The target was a STAS domain-containing protein, named for a fold shared by sulfate transporters and anti-sigma factor antagonists.

Its sequence was: MTAFELPAIIDLDAIDAIRDRLADALEEGSVTVSGAGVERVSTNGLLLLVSAAETARRNHFEFAIATPSAAMGAAIERLGLSAQFSGMMRQ

We begin with an 83-residue minibinder: SREEIINKLKKLIEKTEDEEIKEALKELLEAVKKAKVSDEEKEEVVDIIISSYEFYLKNKDFEPLRKVLVDFIKSKKKILENS

Structure prediction before any mutation:
């Protein structure tokens, strides 16, 4: 299992690095990312995370978001993605 | 304006090659036409979808993103229908 922290600002500049890190980690097995430090996240950053979860599901790995920040939770709700994130959030 | 917002989405639909994405966009267009929310709210939805589509095009080799985009378009349709 691979674990790493999401950066505070998940925008266009950060998304490519997160995507590459997720792709590498998901080839190895289950992945947990920490959302505790997230201060802002774009729509495309959230779609990337949902896509990572789908990749894990297809390969019979687990994908979890540990300690999602209030900002991350608010963005998920405001953008209407609560259903897509259901079941991957860990307090 | 309302007409400009609708034309933005129509142009996206015209250039979309994937049939499942195109159908989801057509359904979103009808929801945008019927929604009682402000033109500003409609424009936000359309601009977000255009941005998400461009992200999908840049990342086609990240295969699950196609399904994620379709589901995202459908979720936006549902929000507009419930407004």
């Amino acid at each position: 299992m691979t674990a790493f922290e999401l950066p505070a600002i998940i925008d266009l500049d950060a998304i490519d690095a997160i995507r590459d890190r997720l792709a590498d980690a998901l080839e190895e097995g289950s992945v947990t990312v920490s959302g505790a430090g997230v201060e802002r996240v774009s729509t495309n950053g959230l779609l990337l995370l949902v896509s990572a979860a789908e990749t894990a599901r297809r390969n019979h790995f687990e994908f979890a978001i540990a300690t999602p920040s209030a900002a991350m939770g608010a963005a998920i709700e405001r953008l209407g993605l609560s259903a897509q994130f259901s079941g991957m959030m860990r307090q | 304006s309302r007409e400009e917002i609708i034309n933005k989405l129509k142009k996206l639909i015209e250039k979309t090659e994937d049939e499942e994405i195109k159908e989801a966009l057509k359904e979103l267009l009808e929801a945008v036409k019927k929604a009682k929310v402000s033109d500003e709210e409609k424009e936000e939805v359309v601009d977000i979808i255009i941005s998400s589509y461009e992200f999908y095009l840049k990342n086609k080799d990240f295969e699950p993103l196609r399904k994620v985009l379709v589901d995202f378009i459908k979720s936006k349709k549902k929000i507009l229908e419930n407004s």

The site on the target was mostly helical. It offered nonpolar side chains such as Ile15, Leu47, Leu48 and Leu81, polar ones such as Asn44 and Ser51, and the charges of Arg19, Glu54 and Arg58. The binder faced it with helices 3 and 4 and the loop between them.

Every structure here, and every gain or loss in binding, came from computation and was never checked by measurement. Each variant was built on, and compared with, the best design so far, which I'll call the baseline.

## Variant 1: F55N/L65Y

The binder's Phe55, in helix 3, lay against the target's Ile15 and Asn44. Leu65, in helix 4, touched target Leu47, and its backbone hydrogen-bonded to target Ser51. Replacing both was predicted to be severely damaging.

Asn55 kept only Asn44, while Tyr65 spread across the target's Leu47, Leu48 and Ser51 and hydrogen-bonded to the Leu48 backbone. Lost nonpolar cover at 55, crowding at 65, or both could have been responsible.

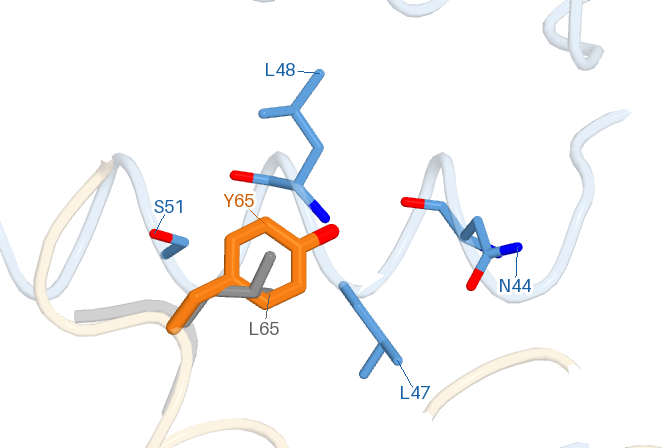
L65Y is shown with the old side chain in gray, the new one in orange, and the target's Asn44, Leu47, Leu48 and Ser51 in blue. The close-ups each come from a single predicted structure, whose polar contacts are dashed; the text follows the consensus of the predictions, so the two can differ.

## Variant 2: N7E/D61P

Asn7, in the binder's first helix, had no lasting contact with the target, and Asp61, in the loop, only grazed target Arg19. The modelled interaction got much weaker.

Neither new residue engaged the target steadily, so the contacts explain little. Proline restricts the backbone and may have distorted the loop, but it wasn't tested alone.

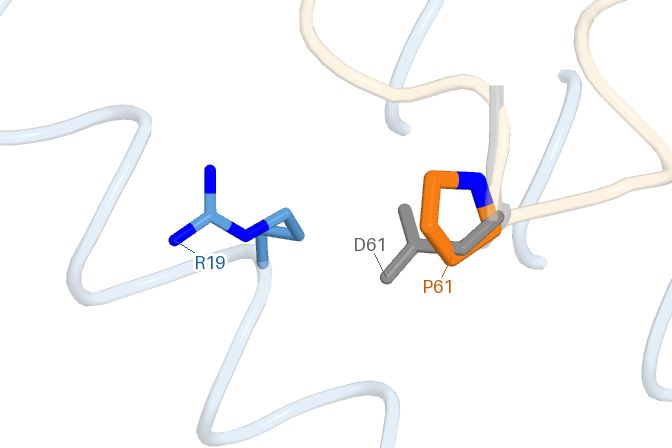
D61P is shown beside the target's Arg19.

## Variant 3: F72L

In helix 4, the binder's Phe72 rested on the target's Thr43, Leu47 and Leu81. Leucine in its place was predicted to be strongly deleterious.

Leu72 reached only Leu47. Both side chains are nonpolar, so what probably mattered was the breadth of the ring, which could span the whole patch.

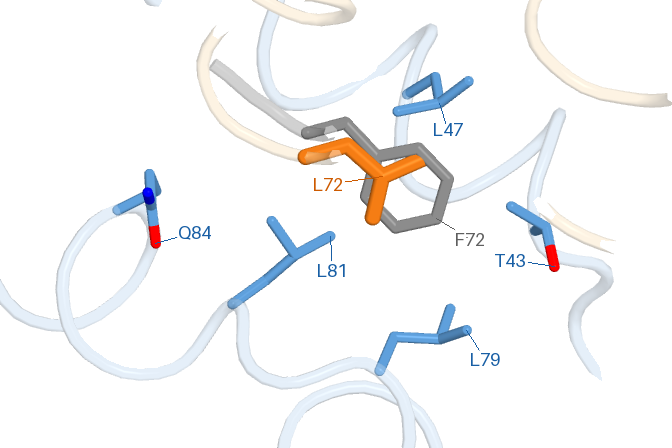
F72L appears among the target's Thr43, Leu47, Leu79, Leu81 and Gln84.

## Variant 4: N59R

The binder's loop residue Asn59 hydrogen-bonded to target Arg19. With arginine there, the modelled interaction got weaker.

Arg59 formed a salt bridge with target Asp16 instead, and the backbone bond from binder Leu65 to target Ser51 disappeared. The new charge pair apparently didn't repay what was lost.

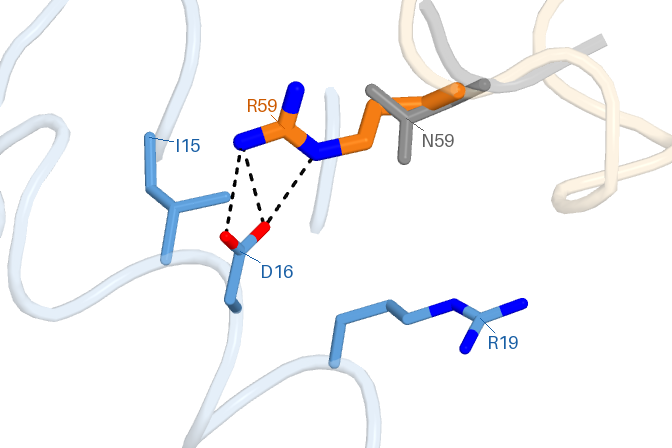
N59R is drawn with the target's Ile15, Asp16 and Arg19.

## Variant 5: L65V/F72I

Both of these helix 4 residues touched target Leu47, with Leu65 also bonding to target Ser51 and Phe72 covering Thr43 and Leu81. The pair of replacements was predicted to be highly damaging.

Val65 scarcely reached Ser51, and Ile72 met target Gln84 instead of the old patch. Binder Val68 also lost Leu47, although new hydrogen bonds appeared farther along the helix. Smaller, beta-branched side chains probably fitted this surface poorly, but we can't apportion the loss between them.

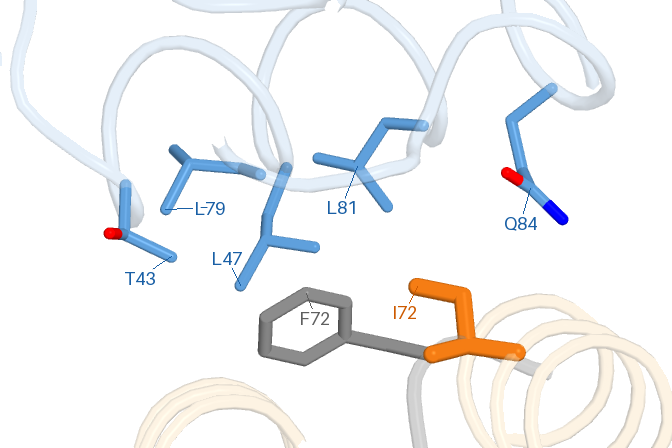
F72I is seen with the target's Thr43, Leu47, Leu81 and Gln84.

## Variant 6: F62W

From the binder's loop, Phe62 leaned on the target's Arg19, Leu48 and Ser51. Tryptophan was predicted to be advantageous, and this variant became the baseline.

Trp62 kept those partners, added the target's Leu22, Ala23, Leu26 and Ala52, and hydrogen-bonded to Ser51. Tryptophan offers both a larger ring system and an NH donor. Together these seem to have outweighed the contacts that binder Pro64 and Leu65 gave up with that same serine.

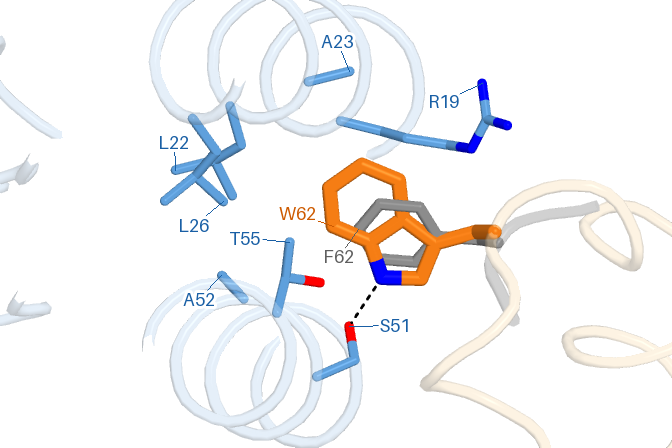
F62W is shown amid the target's Arg19, Leu22, Ala23, Leu26, Ser51 and Ala52.

## Variant 7: E63D

Glu63, at the start of the binder's helix 4, formed a salt bridge with target Arg58. Shortening it was predicted to be neutral, and the baseline stayed.

Asp63 made the same bridge, which suggests that the flexible arginine could accommodate either length.

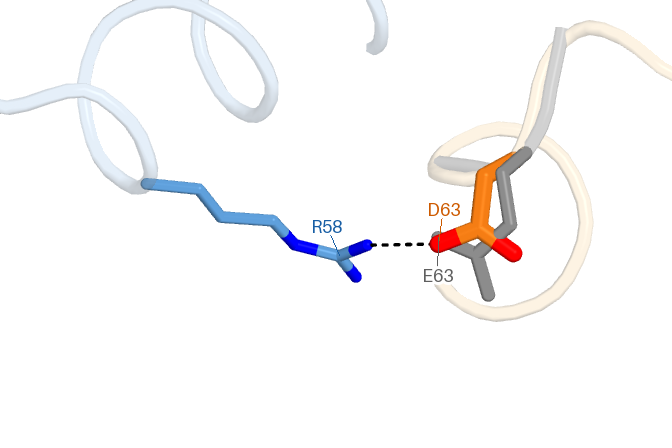
E63D is pictured with the target's Arg58.

## Variant 8: F55R/F72M

By now, binder Phe55 touched the target's Ile15, Asn44 and Leu48, while Phe72 still covered Thr43, Leu47 and Leu81. Exchanging both rings was predicted to be severely deleterious.

The binder could no longer be placed reliably on the target, so I have no new contacts to describe. Plausibly, a charge suited the surface near Ile15 badly and methionine was a poor substitute for a flat ring, though neither change was isolated.

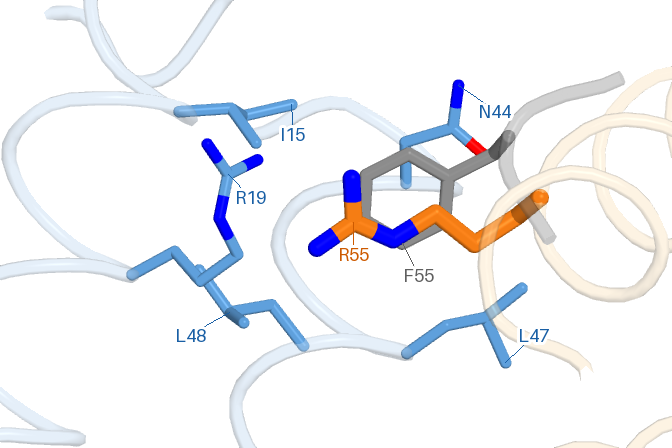
F55R is drawn near the target's Ile15, Arg19, Asn44, Leu47 and Leu48.

## Variant 9: I49M

Ile49, in the binder's helix 3, made no persistent contact with the target. With methionine, the modelled interaction got stronger, and I49M joined F62W in the baseline.

Met49 had no steady target partner either. Elsewhere, binder Glu44 gained a salt bridge to target Arg78, and binder Ser75 a hydrogen bond to target Gln84. Perhaps the helices settled differently, but the contacts don't reveal how.

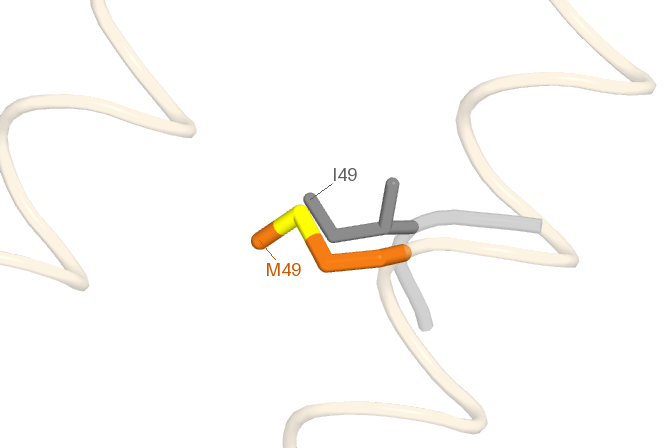
I49M is shown with no target residue near enough to draw.

## Variant 10: D61K

In this baseline, the binder's Asp61 formed a salt bridge with target Arg19. Reversing its charge was predicted to be tolerated, with no real change, and wasn't kept.

Lys61 had no regular contact with the target, so the bridge seems to have been dispensable. That also argues against lost charge as the cause of the drop with N7E/D61P.

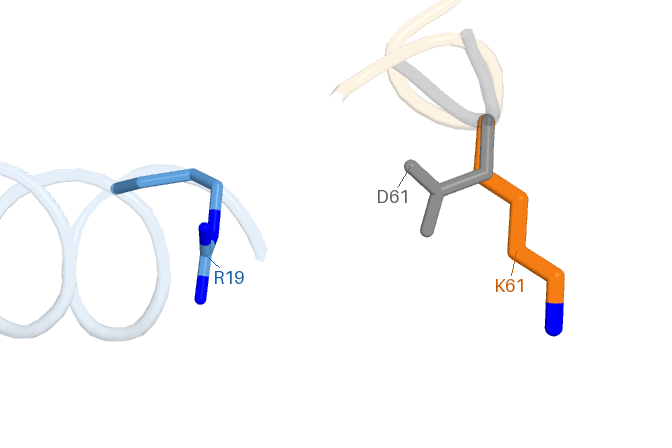
D61K appears alongside the target's Arg19.

## Variant 11: L65Y

Here the binder's Leu65, resting against target Leu47, was replaced on its own. The modelled interaction got far weaker.

Tyr65 left Leu47 for the target's Leu48 and Ser51, and the bridge from binder Glu44 to target Arg78 vanished. A bulky ring with a polar tip probably pushed the binder out of position. Tyrosine may therefore have contributed to the first variant's loss too.

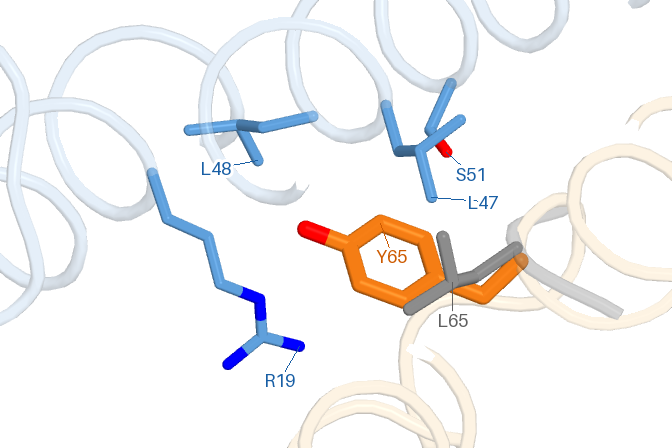
L65Y is seen against the target's Arg19, Leu47, Leu48 and Ser51.

## Variant 12: P64A/I79M

These residues sat toward opposite ends of the binder's helix 4. Pro64 touched the target's Glu54, Thr55 and Arg58, and Ile79 touched its Gly80. The combination was predicted to be beneficial, and both replacements entered the baseline.

Ala64 nestled against the target's Ser51 and Glu54, Met79 stayed on Gly80, and binder Asp61 lost its bridge to Arg19. Alanine may have let the helix seat better, or flexible methionine may have fitted the target's loop better. Neither can be credited alone.

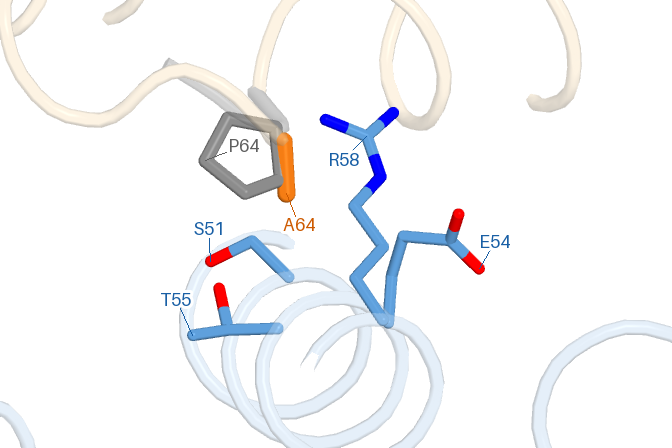
P64A is shown with the target's Ser51, Glu54, Thr55 and Arg58.

## Variant 13: V68P

Val68, within the binder's helix 4, contacted the target's Leu47, Val50 and Ser51. Proline there was predicted to be damaging.

Pro68 retained Val50 and Ser51 but lost Leu47. Neighbouring contacts shifted as well, with binder Ala64 trading target Ser51 for Thr55 and binder Lys67 leaving target Glu54. Proline lacks the backbone NH that a helix relies on, so local distortion is a likely reason.

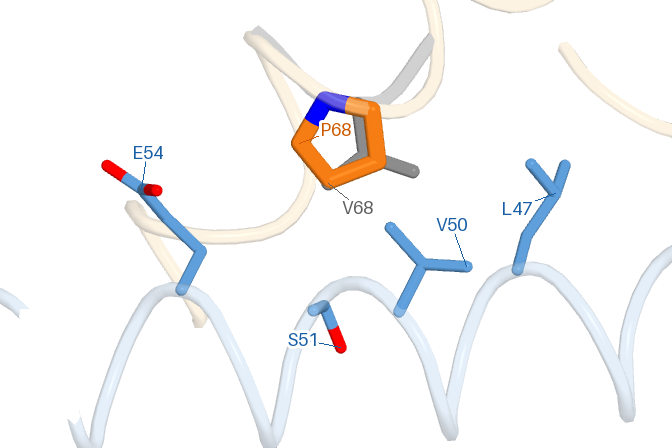
V68P is pictured with the target's Leu47, Val50, Ser51 and Glu54.

## Variant 14: E23N

The binder's Glu23, in helix 2, had no stable contact with the target. Asparagine was predicted to be neutral and wasn't carried forward.

Asn23 also stayed clear of the target, presumably too far away for the missing charge to matter.

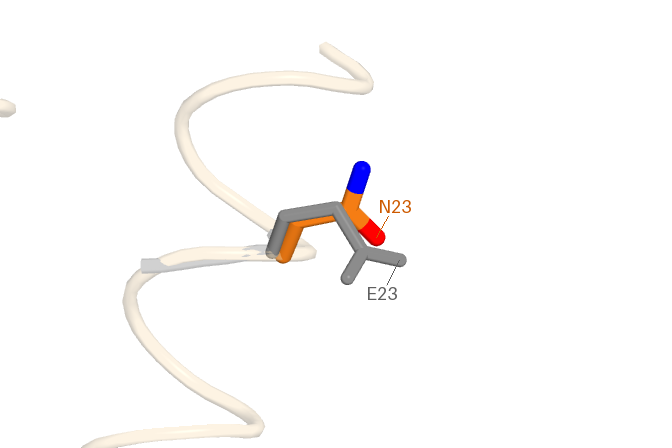
E23N appears without target residues, since none lay close enough.

## Variant 15: W62Q/E63Y

Binder Trp62 now lay among the target's Arg19, Leu22, Ala23, Leu48 and Ala52, hydrogen-bonding to Ser51 and Thr55. Its neighbour Glu63 only brushed target Arg58. With both replaced, the modelled interaction got much weaker.

Gln62 touched only Ala23. Tyr63 moved into much of the vacated space and hydrogen-bonded to the backbone of Arg19 and Ala23. A ring supplied from the next position apparently couldn't stand in for tryptophan, although the two effects weren't separated.

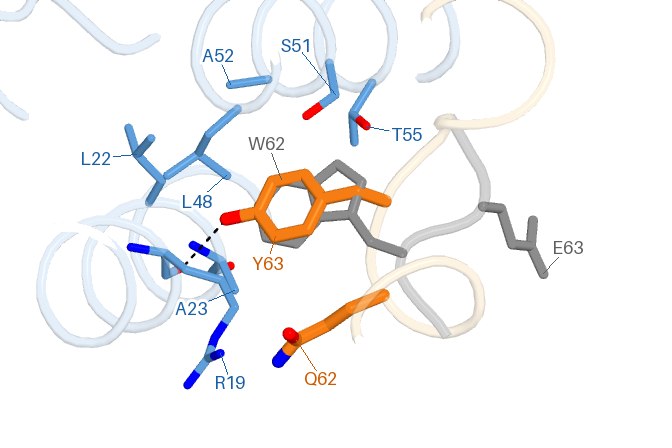
W62Q/E63Y is drawn among the target's Arg19, Leu22, Ala23, Leu48, Ser51, Ala52 and Thr55.

## Variant 16: E63D

This replacement returned in a baseline where binder Glu63 made only glancing contact with target Arg58. It was predicted to be tolerated, with no gain, so glutamate stayed.

Asp63 was just as loosely engaged with Arg58. As before, the length of this acidic side chain seemed unimportant.

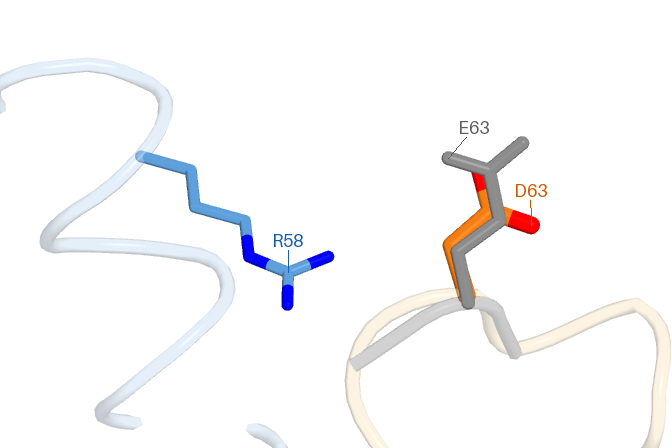
E63D is shown next to the target's Arg58.

## Variant 17: S51Q/E63Y

The binder's own Ser51, in helix 3, hydrogen-bonded to target Asn44, while Glu63 skimmed target Arg58. Changing both was predicted to be strongly deleterious.

Gln51 lost the bond and hardly met Asn44, and Tyr63 lay against target Thr55. Glutamine may have been too long for that close polar contact. However, E63Y was never tried alone and could have shared the responsibility.

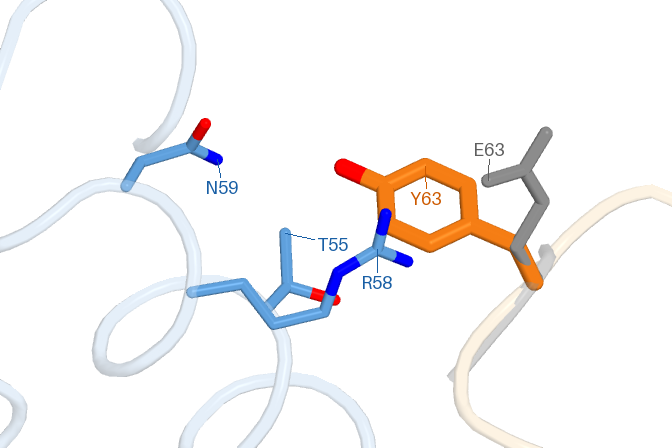
E63Y is seen with the target's Thr55, Arg58 and Asn59.

## Variant 18: D71G

Asp71, in the binder's helix 4, had marginal contact with target Gln84. With glycine, the modelled interaction stayed about the same, and the baseline was retained.

Gly71 remained on the fringe of Gln84. Binder Trp62 gained a hydrogen bond to the backbone of target Ser51, and binder Lys67 paired with target Glu54 but also approached the like-charged Arg57. These shifts may have balanced out, or simply mattered little.

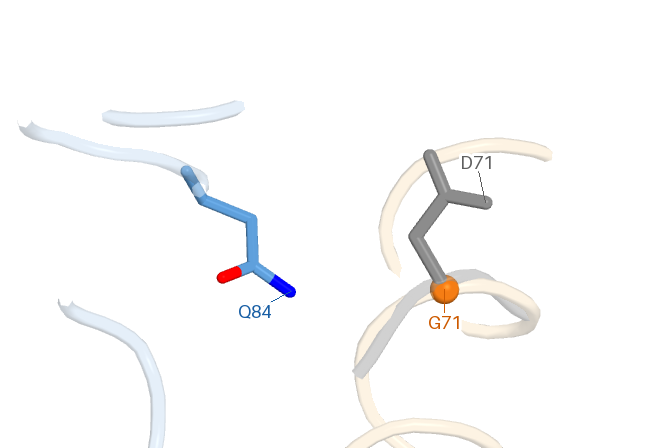
D71G is pictured beside the target's Gln84.

## What the predictions favored

The best design was variant 12, carrying I49M/F62W/P64A/I79M. Its modelled interaction was far stronger than that of the starting design, and its interface was predicted with confidence.

Its sequence was: SREEIINKLKKLIEKTEDEEIKEALKELLEAVKKAKVSDEEKEEVVDIMISSYEFYLKNKDWEALRKVLVDFIKSKKKMLENS

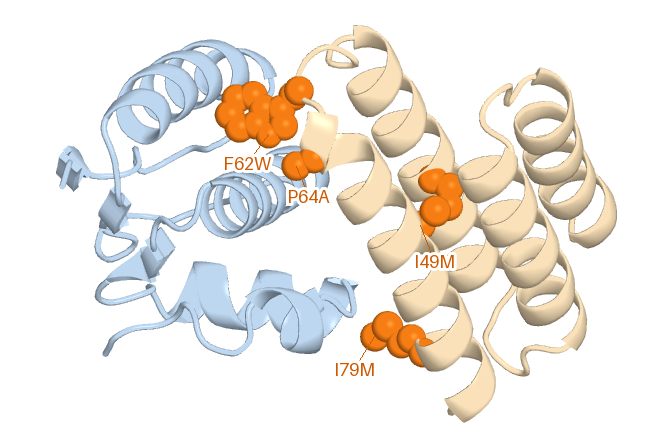
The whole final complex is shown with the target in pale blue, the binder in pale orange, and the side chains that differ from the start as orange spheres.

So what did this target want from a binder? The predictions favored broad aromatic side chains on its nonpolar patches. Binder Trp62 filled the space around the target's Leu22, Ala23 and Leu48 while hydrogen-bonding nearby, and Phe72 spanned Thr43, Leu47 and Leu81. Phe55 covered target Ile15 and probably mattered too, though it was only ever replaced alongside another residue.

Between those rings, the predictions favored moderate aliphatic side chains, the binder's Leu65 and Val68. Short polar residues completed the interface, with binder Asn59 bonding to target Arg19 and, on less direct evidence, binder Ser51 serving target Asn44. Methionine was preferred at binder position 49, and Ala64 with Met79 as a pair, while positions 23, 61, 63 and 71 each accepted the single replacement tried there.

The things to avoid, by these predictions, were a smaller side chain at 72, tyrosine at 65, arginine at 59, and proline at 68 or possibly in the loop. Salt bridges came and went without reliably tracking the outcome, so the predictions favored fitting the nonpolar surface first.